# A nanobody against heptaprenyl pyrophosphate synthase subunit A

The binder covers a mostly helical surface near the C-terminus of heptaprenyl pyrophosphate synthase subunit A from Macrococcus, where hydrophobic side chains lie among charged ones. It is a nanobody, with three binding loops called CDR1, CDR2 and CDR3.

Target: MSFYERFLNDIDQLKKRYPFFEMIQVNQDILAQTKLLDLDDQTKCAILAIDTSMRMQDMVDDSNKDRYVLSTDLLSALFYRYLASPFQQTQYQVLTECVARQNELKQLYSQSNDPVVKEKIDNIFVTPFMA

Starting nanobody: QVQLQESGGGLVQAGGSLRLSCAASGRAFSLLDMGWFRQAPGKEREFVATVLSLDGSIVYADFVKGRFTLSRDNAKNMVYLQMNSLKPEDTAVYYCGASYGYTLRVTVSSYDYWGQGTQVTVSS

Modelled complex:
């Protein structure tokens, strides 16, 4: 079973347990890059969960707020669950810092429109692990 | 957009010292990985030393062997390279490089912003 099949199975369990849960399509560029990383499957699943959660947080508006806020909370909880089983200190530290850094870069991007910053935002969760 | 300006290069005798400075302009200086790279005539640009924004750690190329010390002053938006025990093979143009991303591996290709360079010449 590939890490992506594992991830989708876990998403199906969230959908069964929480009828309000919804998720956008996994970003296909991030999926492709994640496949190439020299990481274990649980860390790869963690990347997909948090990348998707953070992209959905950017899409929150008055029409979807109740569903998206709860759904992104569930994806974030899944992210931490992947990082805990088994706990790997380096992966945990890097990926949790990536969340904070992405938010800082989004604020910078809103002020600067620098396309280099946009690229860093889009790839924040895979870049630290690339050769 | 980040702009970088190097200073402090010059001519020095072997065994001597120089202190290079890099002034950064732009936003969110604390989010930048910043470092020094060098290029000798006819050679490719190579990594010397960098400070990572992730945790403030400093990475040195193997050839440095404790001769160079990198430091960072966030209040002044400055990065410094103290170069001691200089050798003729250290002769190169030294470039300041920066990136808003961070990585566990430092390569020339991972840096997005570059200064104009400062010449360091070490005579025997």
């Amino acid at each position: 079973m590939s890490f992506y099949e594992r991830f989708l199975n876990d998403i199906d369990q969230l959908k069964k347990r929480y009828p309000f849960f919804e998720m956008i399509q996994v970003n296909q560029d991030i999926l492709a890059q994640t496949k190439l990383l020299d990481l274990d499957d649980q860390t790869k699943c963690a990347i997909l969960a948090i990348d998707t959660s953070m992209r959905m947080q950017d899409m929150v508006d008055d029409s979807n707020k109740d569903r998206y806020v709860l759904s992104t909370d569930l994806l974030s909880a899944l992210f931490y669950r992947y990082l805990a089983s088994p706990f790997q200190q380096t992966q945990y530290q890097v990926l949790t810092e990536c969340v904070a850094r992405q938010n800082e870069l989004k604020q910078l991007y809103s002020q600067s429109n620098d396309p280099v910053v946009k690229e860093k935002i889009d790839n924040i969760f895979v870049t630290p692990f690339m050769a | 957009q980040v702009q970088l300006q190097e200073s402090g290069g010059g001519l020095v005798q072997a065994g001597g010292s120089l202190r290079l400075s890099c002034a950064a302009s732009g936003r969110a200086f604390s989010l930048l990985d910043m470092g020094w790279f060098r290029q000798a005539p006819g050679k490719e640009r190579e990594f010397v030393a960098t400070v990572l924004s992730l945790d403030g750690s400093i990475v040195y190329a193997d050839f440095v062997k404790g001769r160079f010390t990198l430091s960072r002053d966030n209040a002044k938006n400055m990065v410094y390279l103290q170069m001691n025990s200089l050798k003729p093979e250290d002769t190169a143009v030294y470039y300041c490089g920066a990136s808003y991303g961070y990585t566990l591996r430092v390569t020339v290709s991972s840096y997005d912003y570059w200064g104009q360079g400062t010449q360091v010449t070490v005579s025997s």

All structures and binding outcomes here are computational estimates, and none has been measured. Numbering is sequential along each chain, with no antibody scheme. Every trial edits the binder and is compared with the parent sequence, the best design up to that point.

## The middle of CDR3

Trial 1 changes Gly101 to Val and Tyr102 to Gly. The glycine grazes target Lys120, while the tyrosine packs against target Arg101 and Pro128 and hydrogen-bonds to the Cys98 backbone. Predicted binding goes up, and both edits are kept. Val101 packs against target Lys120, Ile124, Thr127 and Pro128, adding a backbone hydrogen bond to Lys120, and binder Thr103 reaches target Met130. Valine plausibly fills a hydrophobic space, though the edits share the credit.

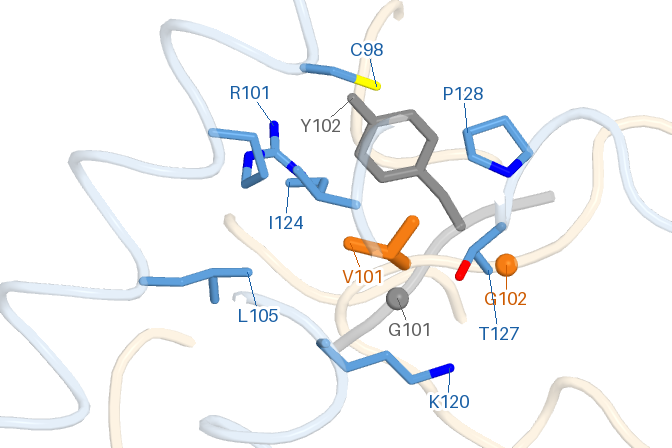
Gly101 to Val and Tyr102 to Gly near target Arg101, Lys120, Ile124 and Pro128, with old side chains gray, new ones orange and target residues blue. Each close-up shows one of several predicted models, with close polar atoms joined by dashes; a bond that most other predictions lack is treated as absent in the text.

Trial 2 pairs Asp55 to Ser with Gly102 to Tyr. Asp55 has no steady partner, and Gly102 skims target Thr127 and Pro128. The pair appears severely detrimental to predicted binding. No reliable pose emerges, so contacts cannot explain the loss.

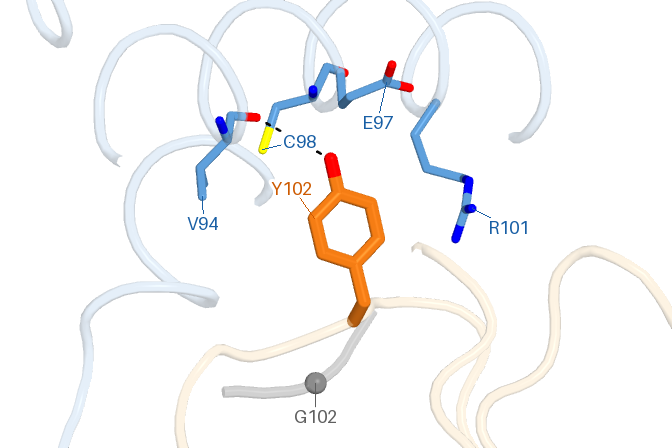
Gly102 to Tyr near target Val94, Glu97, Cys98 and Arg101.

Trial 3 combines Val101 to Ser with Gly102 to Tyr, replacing the valine against target Ile124 and the glycine beside Pro128. Predicted affinity falls sharply. The pose is again uncertain, and the tyrosine common to both trials becomes a suspect.

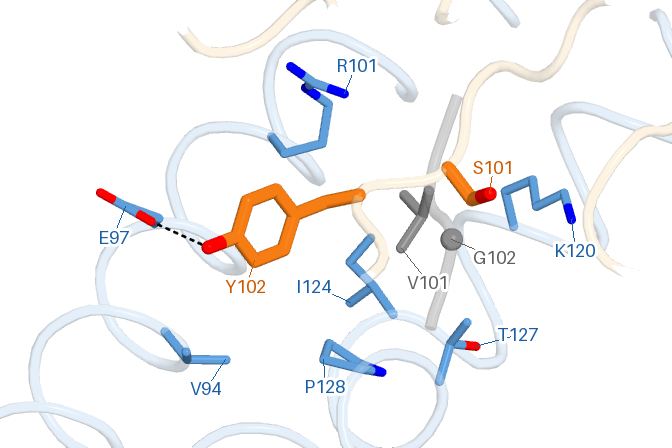
Val101 to Ser and Gly102 to Tyr near target Arg101, Ile124 and Pro128.

## Around target Arg101 and Lys120

Trial 4 changes Leu31 to Gly and Leu54 to Phe. Both leucines touch target Arg101, which also hydrogen-bonds to the Leu31 backbone. Leu31 additionally meets target Glu104, and Leu54 meets Glu97. The interface is expected to become much weaker. With no dependable pose, lost packing and added bulk are both possible causes.

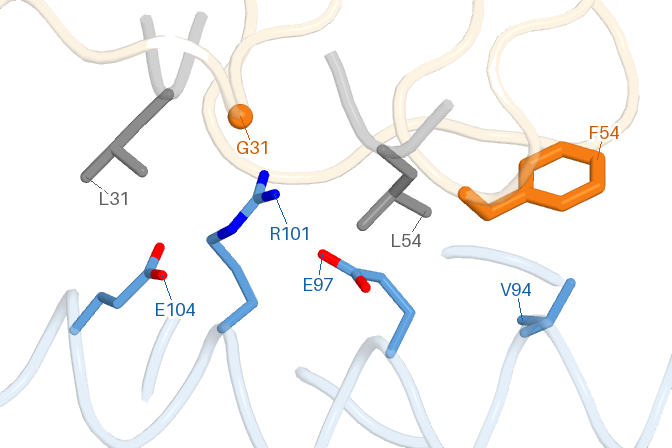
Leu31 to Gly and Leu54 to Phe near target Glu97, Arg101 and Glu104.

Trial 5 makes Ser53 to Ala and Ser99 to Thr. Ser53 hydrogen-bonds to target Arg101, and Ser99 brushes target Lys120. Modelled binding is improved, and both edits join the parent sequence. Ala53 gives up its bond and Leu31 stops packing on the arginine, but Thr99 gains a hydrogen bond to Lys120. The branched threonine may position its hydroxyl better, although neither edit is tested alone.

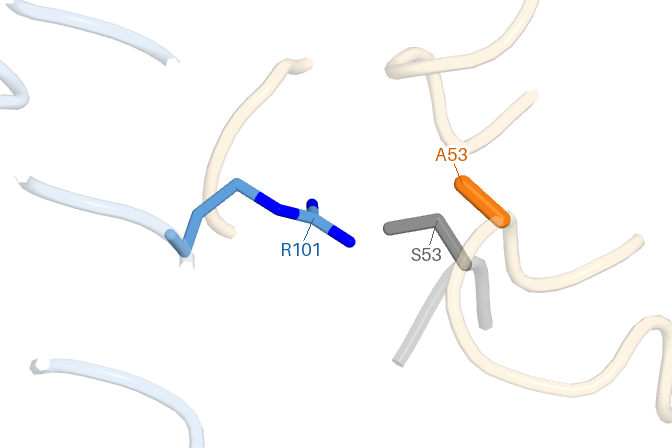
Ser53 to Ala beside target Arg101.

## CDR3 along the C-terminal stretch

Trial 6 introduces Val101 to Trp and Thr103 to Trp. In this parent, the valine packs against target Arg101 and Ile124, and the threonine against Met130. Predicted binding goes far down. Trp101 meets target Arg101 and Leu105, and Trp103 spreads over Val94, Glu97, Cys98, Arg101 and Pro128. Binder Arg105 gains a hydrogen bond to the target Met130 backbone, but binder Leu104 loses its packing and backbone bond with Pro128. The rings probably displace the loop.

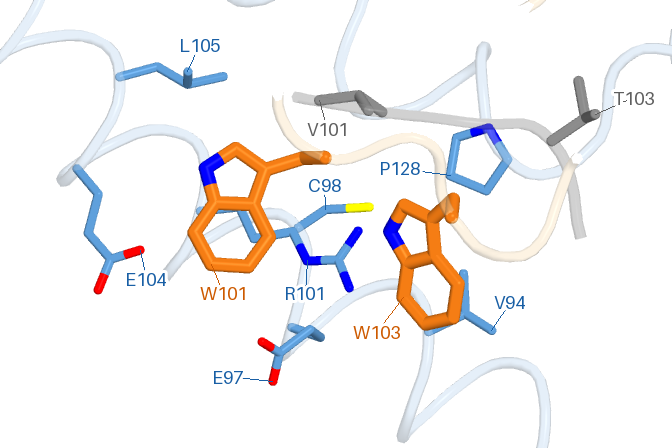
Val101 to Trp and Thr103 to Trp near target Val94, Arg101, Leu105 and Pro128.

Trial 7 changes Gly102 to Leu, beside target Thr127 and Pro128. The edit appears inconsequential for predicted binding and is not kept. Leucine only grazes Pro128, while binder Thr99 loses its hydrogen bond and Thr103 and Leu104 lose packing. The contacts do not explain this tolerance.

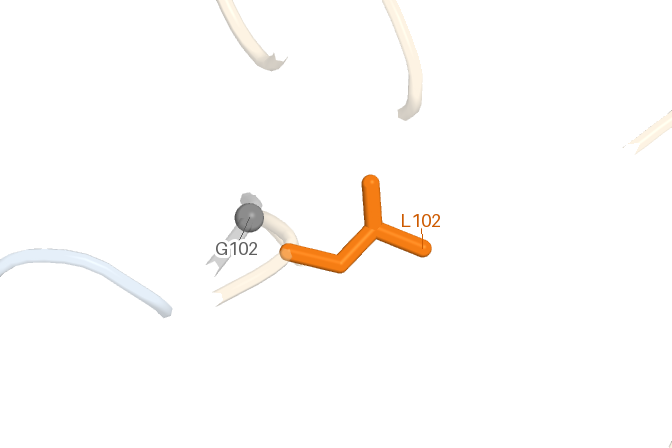
Gly102 to Leu, with no target residue close enough to draw.

Trial 8 changes the same lightly touching Gly102 to Met. Computed affinity falls steeply. Methionine reaches target Glu97, and the Thr99 bond and Leu104 packing on target Pro128 disappear. Leucine lost those too, so the difference may lie in reaching toward Glu97, which could shift the loop.

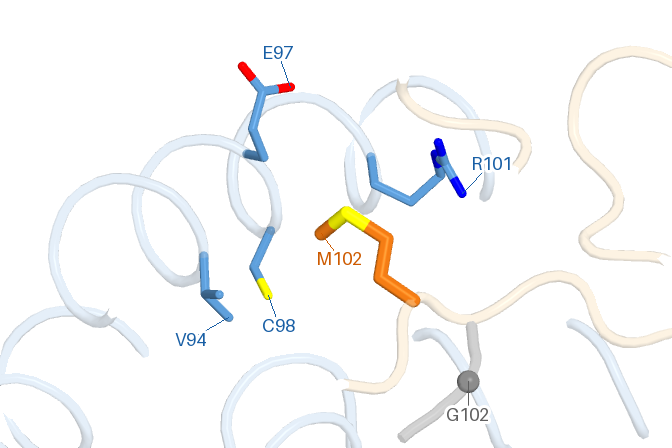
Gly102 to Met near target Val94, Glu97, Cys98 and Arg101.

Trial 9 makes Thr99 to Ala and Leu104 to Pro. Thr99 bonds to target Lys120, while Leu104 packs on target Val94 and Pro128 and forms a backbone-to-backbone hydrogen bond with the latter. The interface is predicted to become far weaker, and no trustworthy pose results. Alanine lacks a hydroxyl and proline a backbone NH, so either could remove an anchor.

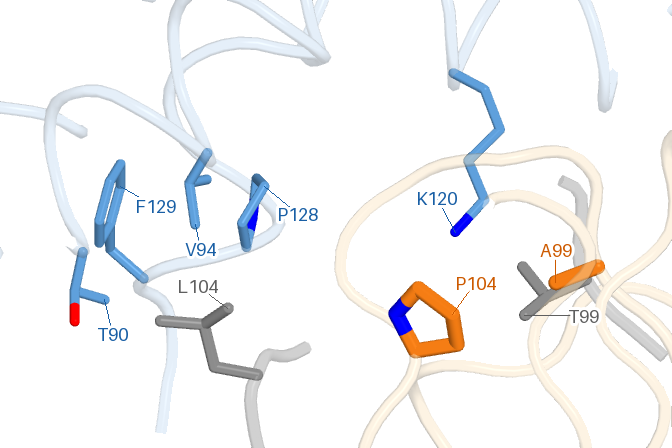
Thr99 to Ala and Leu104 to Pro, laid onto the parent's pose near target Val94, Lys120 and Pro128.

Trial 10 changes Thr103 to Ala, where the threonine rests on target Met130. Predicted binding is preserved, and the parent stands. Alanine makes only glancing contact with target Thr127, Pro128 and Met130, suggesting that the threonine's packing contributes little.

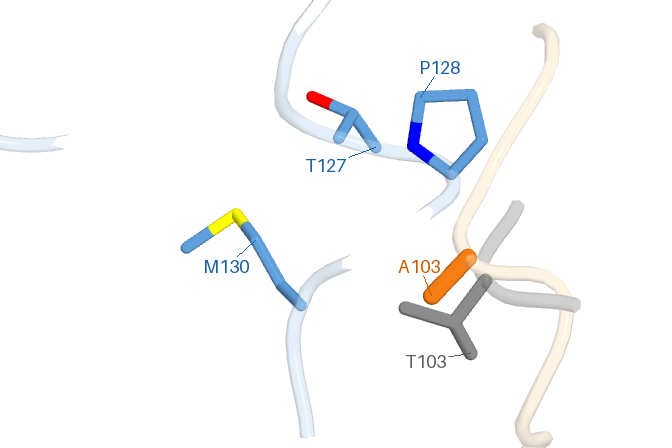
Thr103 to Ala near target Thr127, Pro128 and Met130.

Trial 11 pairs Thr99 to Ser with Val101 to Asp, altering the partners of target Lys120 and Ile124. Modelled binding is far down, with no convincing pose. Burying a charge beside isoleucine would be costly, but the serine may also contribute.

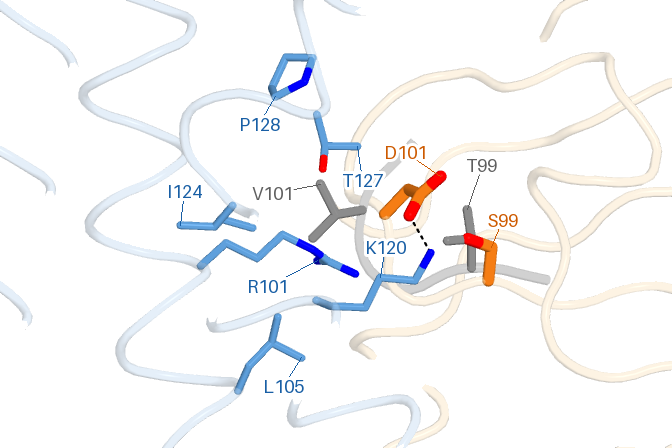
Thr99 to Ser and Val101 to Asp near target Arg101, Lys120 and Ile124.

Trial 12 changes only Val101 to Tyr, against target Arg101 and Ile124. The edit appears strongly detrimental to computed binding. Tyrosine keeps both contacts, adds target Leu105 and hydrogen-bonds to target Glu104. More contacts need not mean a better fit, and this space probably suits a compact side chain.

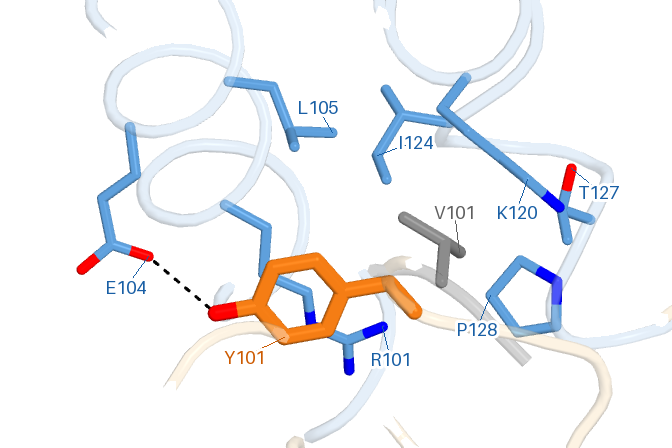
Val101 to Tyr near target Arg101, Glu104, Leu105 and Ile124.

## The flanking loops and CDR3

Trial 13 changes Arg27 to Thr in CDR1, where the arginine lies against target Leu108. Predicted affinity stays level, and the edit is not adopted. Threonine scarcely reaches Leu108, so this contact seems dispensable.

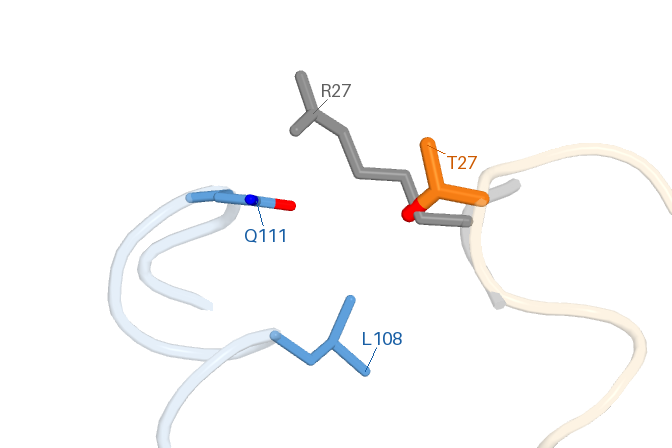
Arg27 to Thr near target Leu108 and Gln111.

Trial 14 makes Val101 to Gly and Gly102 to Tyr, restoring the starting residues near target Ile124 and Pro128. The interface is expected to become much weaker. Tyrosine packs on target Val94, Cys98 and Pro128, but glycine only brushes Lys120, and the Thr99 bond and Thr103 packing vanish. The ring apparently cannot substitute for the valine's fit.

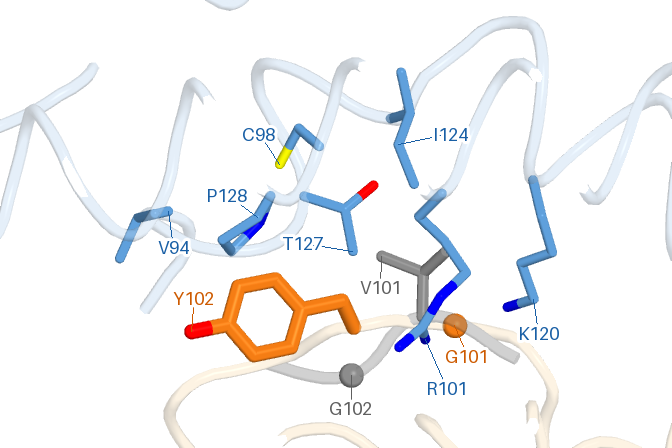
Val101 to Gly and Gly102 to Tyr near target Val94, Cys98, Ile124 and Pro128.

Trial 15 combines Val101 to Lys with Tyr113 to Met. The valine touches target Arg101 and Ile124, while Tyr113 hydrogen-bonds to target Asp114 and packs on Val116. Predicted binding is badly impaired, and the pose is unresolved. Lysine could be repelled by target Arg101 and Lys120, and methionine lacks the tyrosine's hydroxyl.

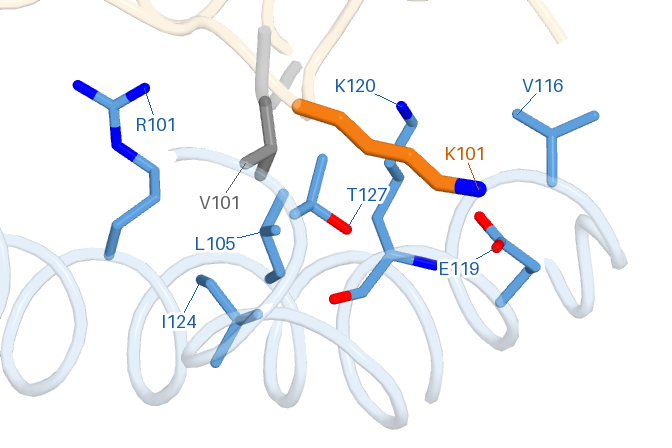
Val101 to Lys, laid onto the parent's pose near target Arg101, Lys120 and Ile124.

Trial 16 changes Leu54 to Val in CDR2, against target Glu97. Predicted binding goes up, and the edit is kept. Valine retains that contact, while binder Leu104 stops packing on target Pro128. The contacts offer no clear explanation, though a shorter side chain may settle more easily here.

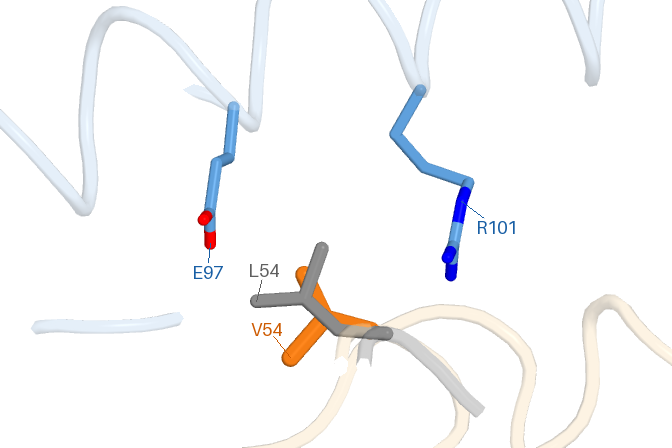
Leu54 to Val near target Glu97 and Arg101.

Trial 17 makes Thr103 to Ser and Ser110 to Tyr. Thr103 touches target Met130, and the Ser110 backbone bonds to target Lys120. The pair appears highly detrimental to modelled binding. Ser103 shifts to target Pro128, which binder Val101 no longer packs against. Tyr110 keeps the backbone bond and adds target Thr127 and Met130. Since position 103 tolerated alanine, crowding by tyrosine is the likelier cause.

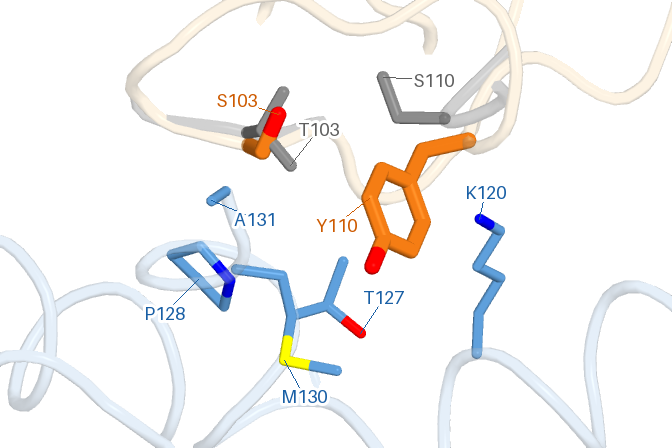
Thr103 to Ser and Ser110 to Tyr near target Lys120, Thr127, Pro128 and Met130.

Trial 18 changes Gly102 to Tyr alone, where glycine skims target Thr127 and Pro128. Predicted affinity falls sharply. Like methionine, tyrosine reaches target Glu97. Binder Leu104 gains target Thr90, but Val101 and Ser110 lose their backbone bonds to target Lys120, and Thr103 leaves Met130. The loop seems pulled out of place, so this edit could also account for trials 2 and 3.

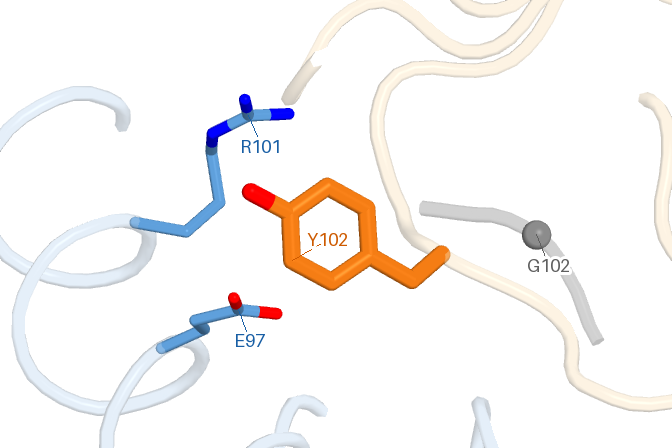
Gly102 to Tyr near target Glu97 and Arg101.

## The whole interface

The best design comes from trial 16 and carries Ser53 to Ala, Leu54 to Val, Ser99 to Thr, Gly101 to Val and Tyr102 to Gly. It has a confidently modelled interface and is predicted to bind far better than the start.

Final nanobody: QVQLQESGGGLVQAGGSLRLSCAASGRAFSLLDMGWFRQAPGKEREFVATVLAVDGSIVYADFVKGRFTLSRDNAKNMVYLQMNSLKPEDTAVYYCGATYVGTLRVTVSSYDYWGQGTQVTVSS

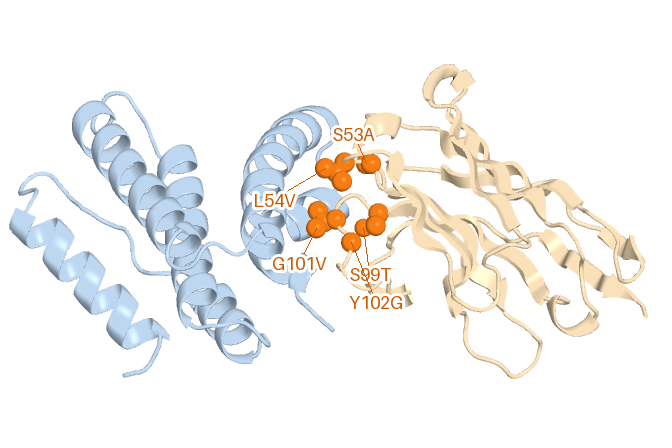
The final complex, with the target pale blue, the binder pale orange and side chains that differ from the start as orange spheres.

The predictions favor a closely seated CDR3, with compact, hydrophobic Val101 against target Ile124, Thr127 and Pro128, followed by glycine at 102. Target Lys120 is the polar hub, bonding to binder Thr99 and the backbones of Val101 and Ser110, and forming a salt bridge with Asp112. Binder Leu104 packs on target Val94 and Phe129 and keeps its backbone bond to Pro128.

Around that core, binder Tyr100 covers target Leu105, Leu108 and Val117, and Tyr113 meets target Asp114 and Val116. The backbones of binder Leu31 and Tyr100 hold target Arg101. These contacts persist, though their individual worth is untested. In CDR2, the predictions favor valine at 54, alongside alanine at 53, while binder positions 27 and 103 tolerate smaller residues.

The clearest things to avoid are tyrosine at binder position 101 and methionine or tyrosine at 102. Charge or tryptophan at 101, proline at 104 and bulk at 54, 103 or 110 also look unfavorable, though only from paired edits. Above all, the predictions favor keeping CDR3 seated over adding contacts with larger side chains.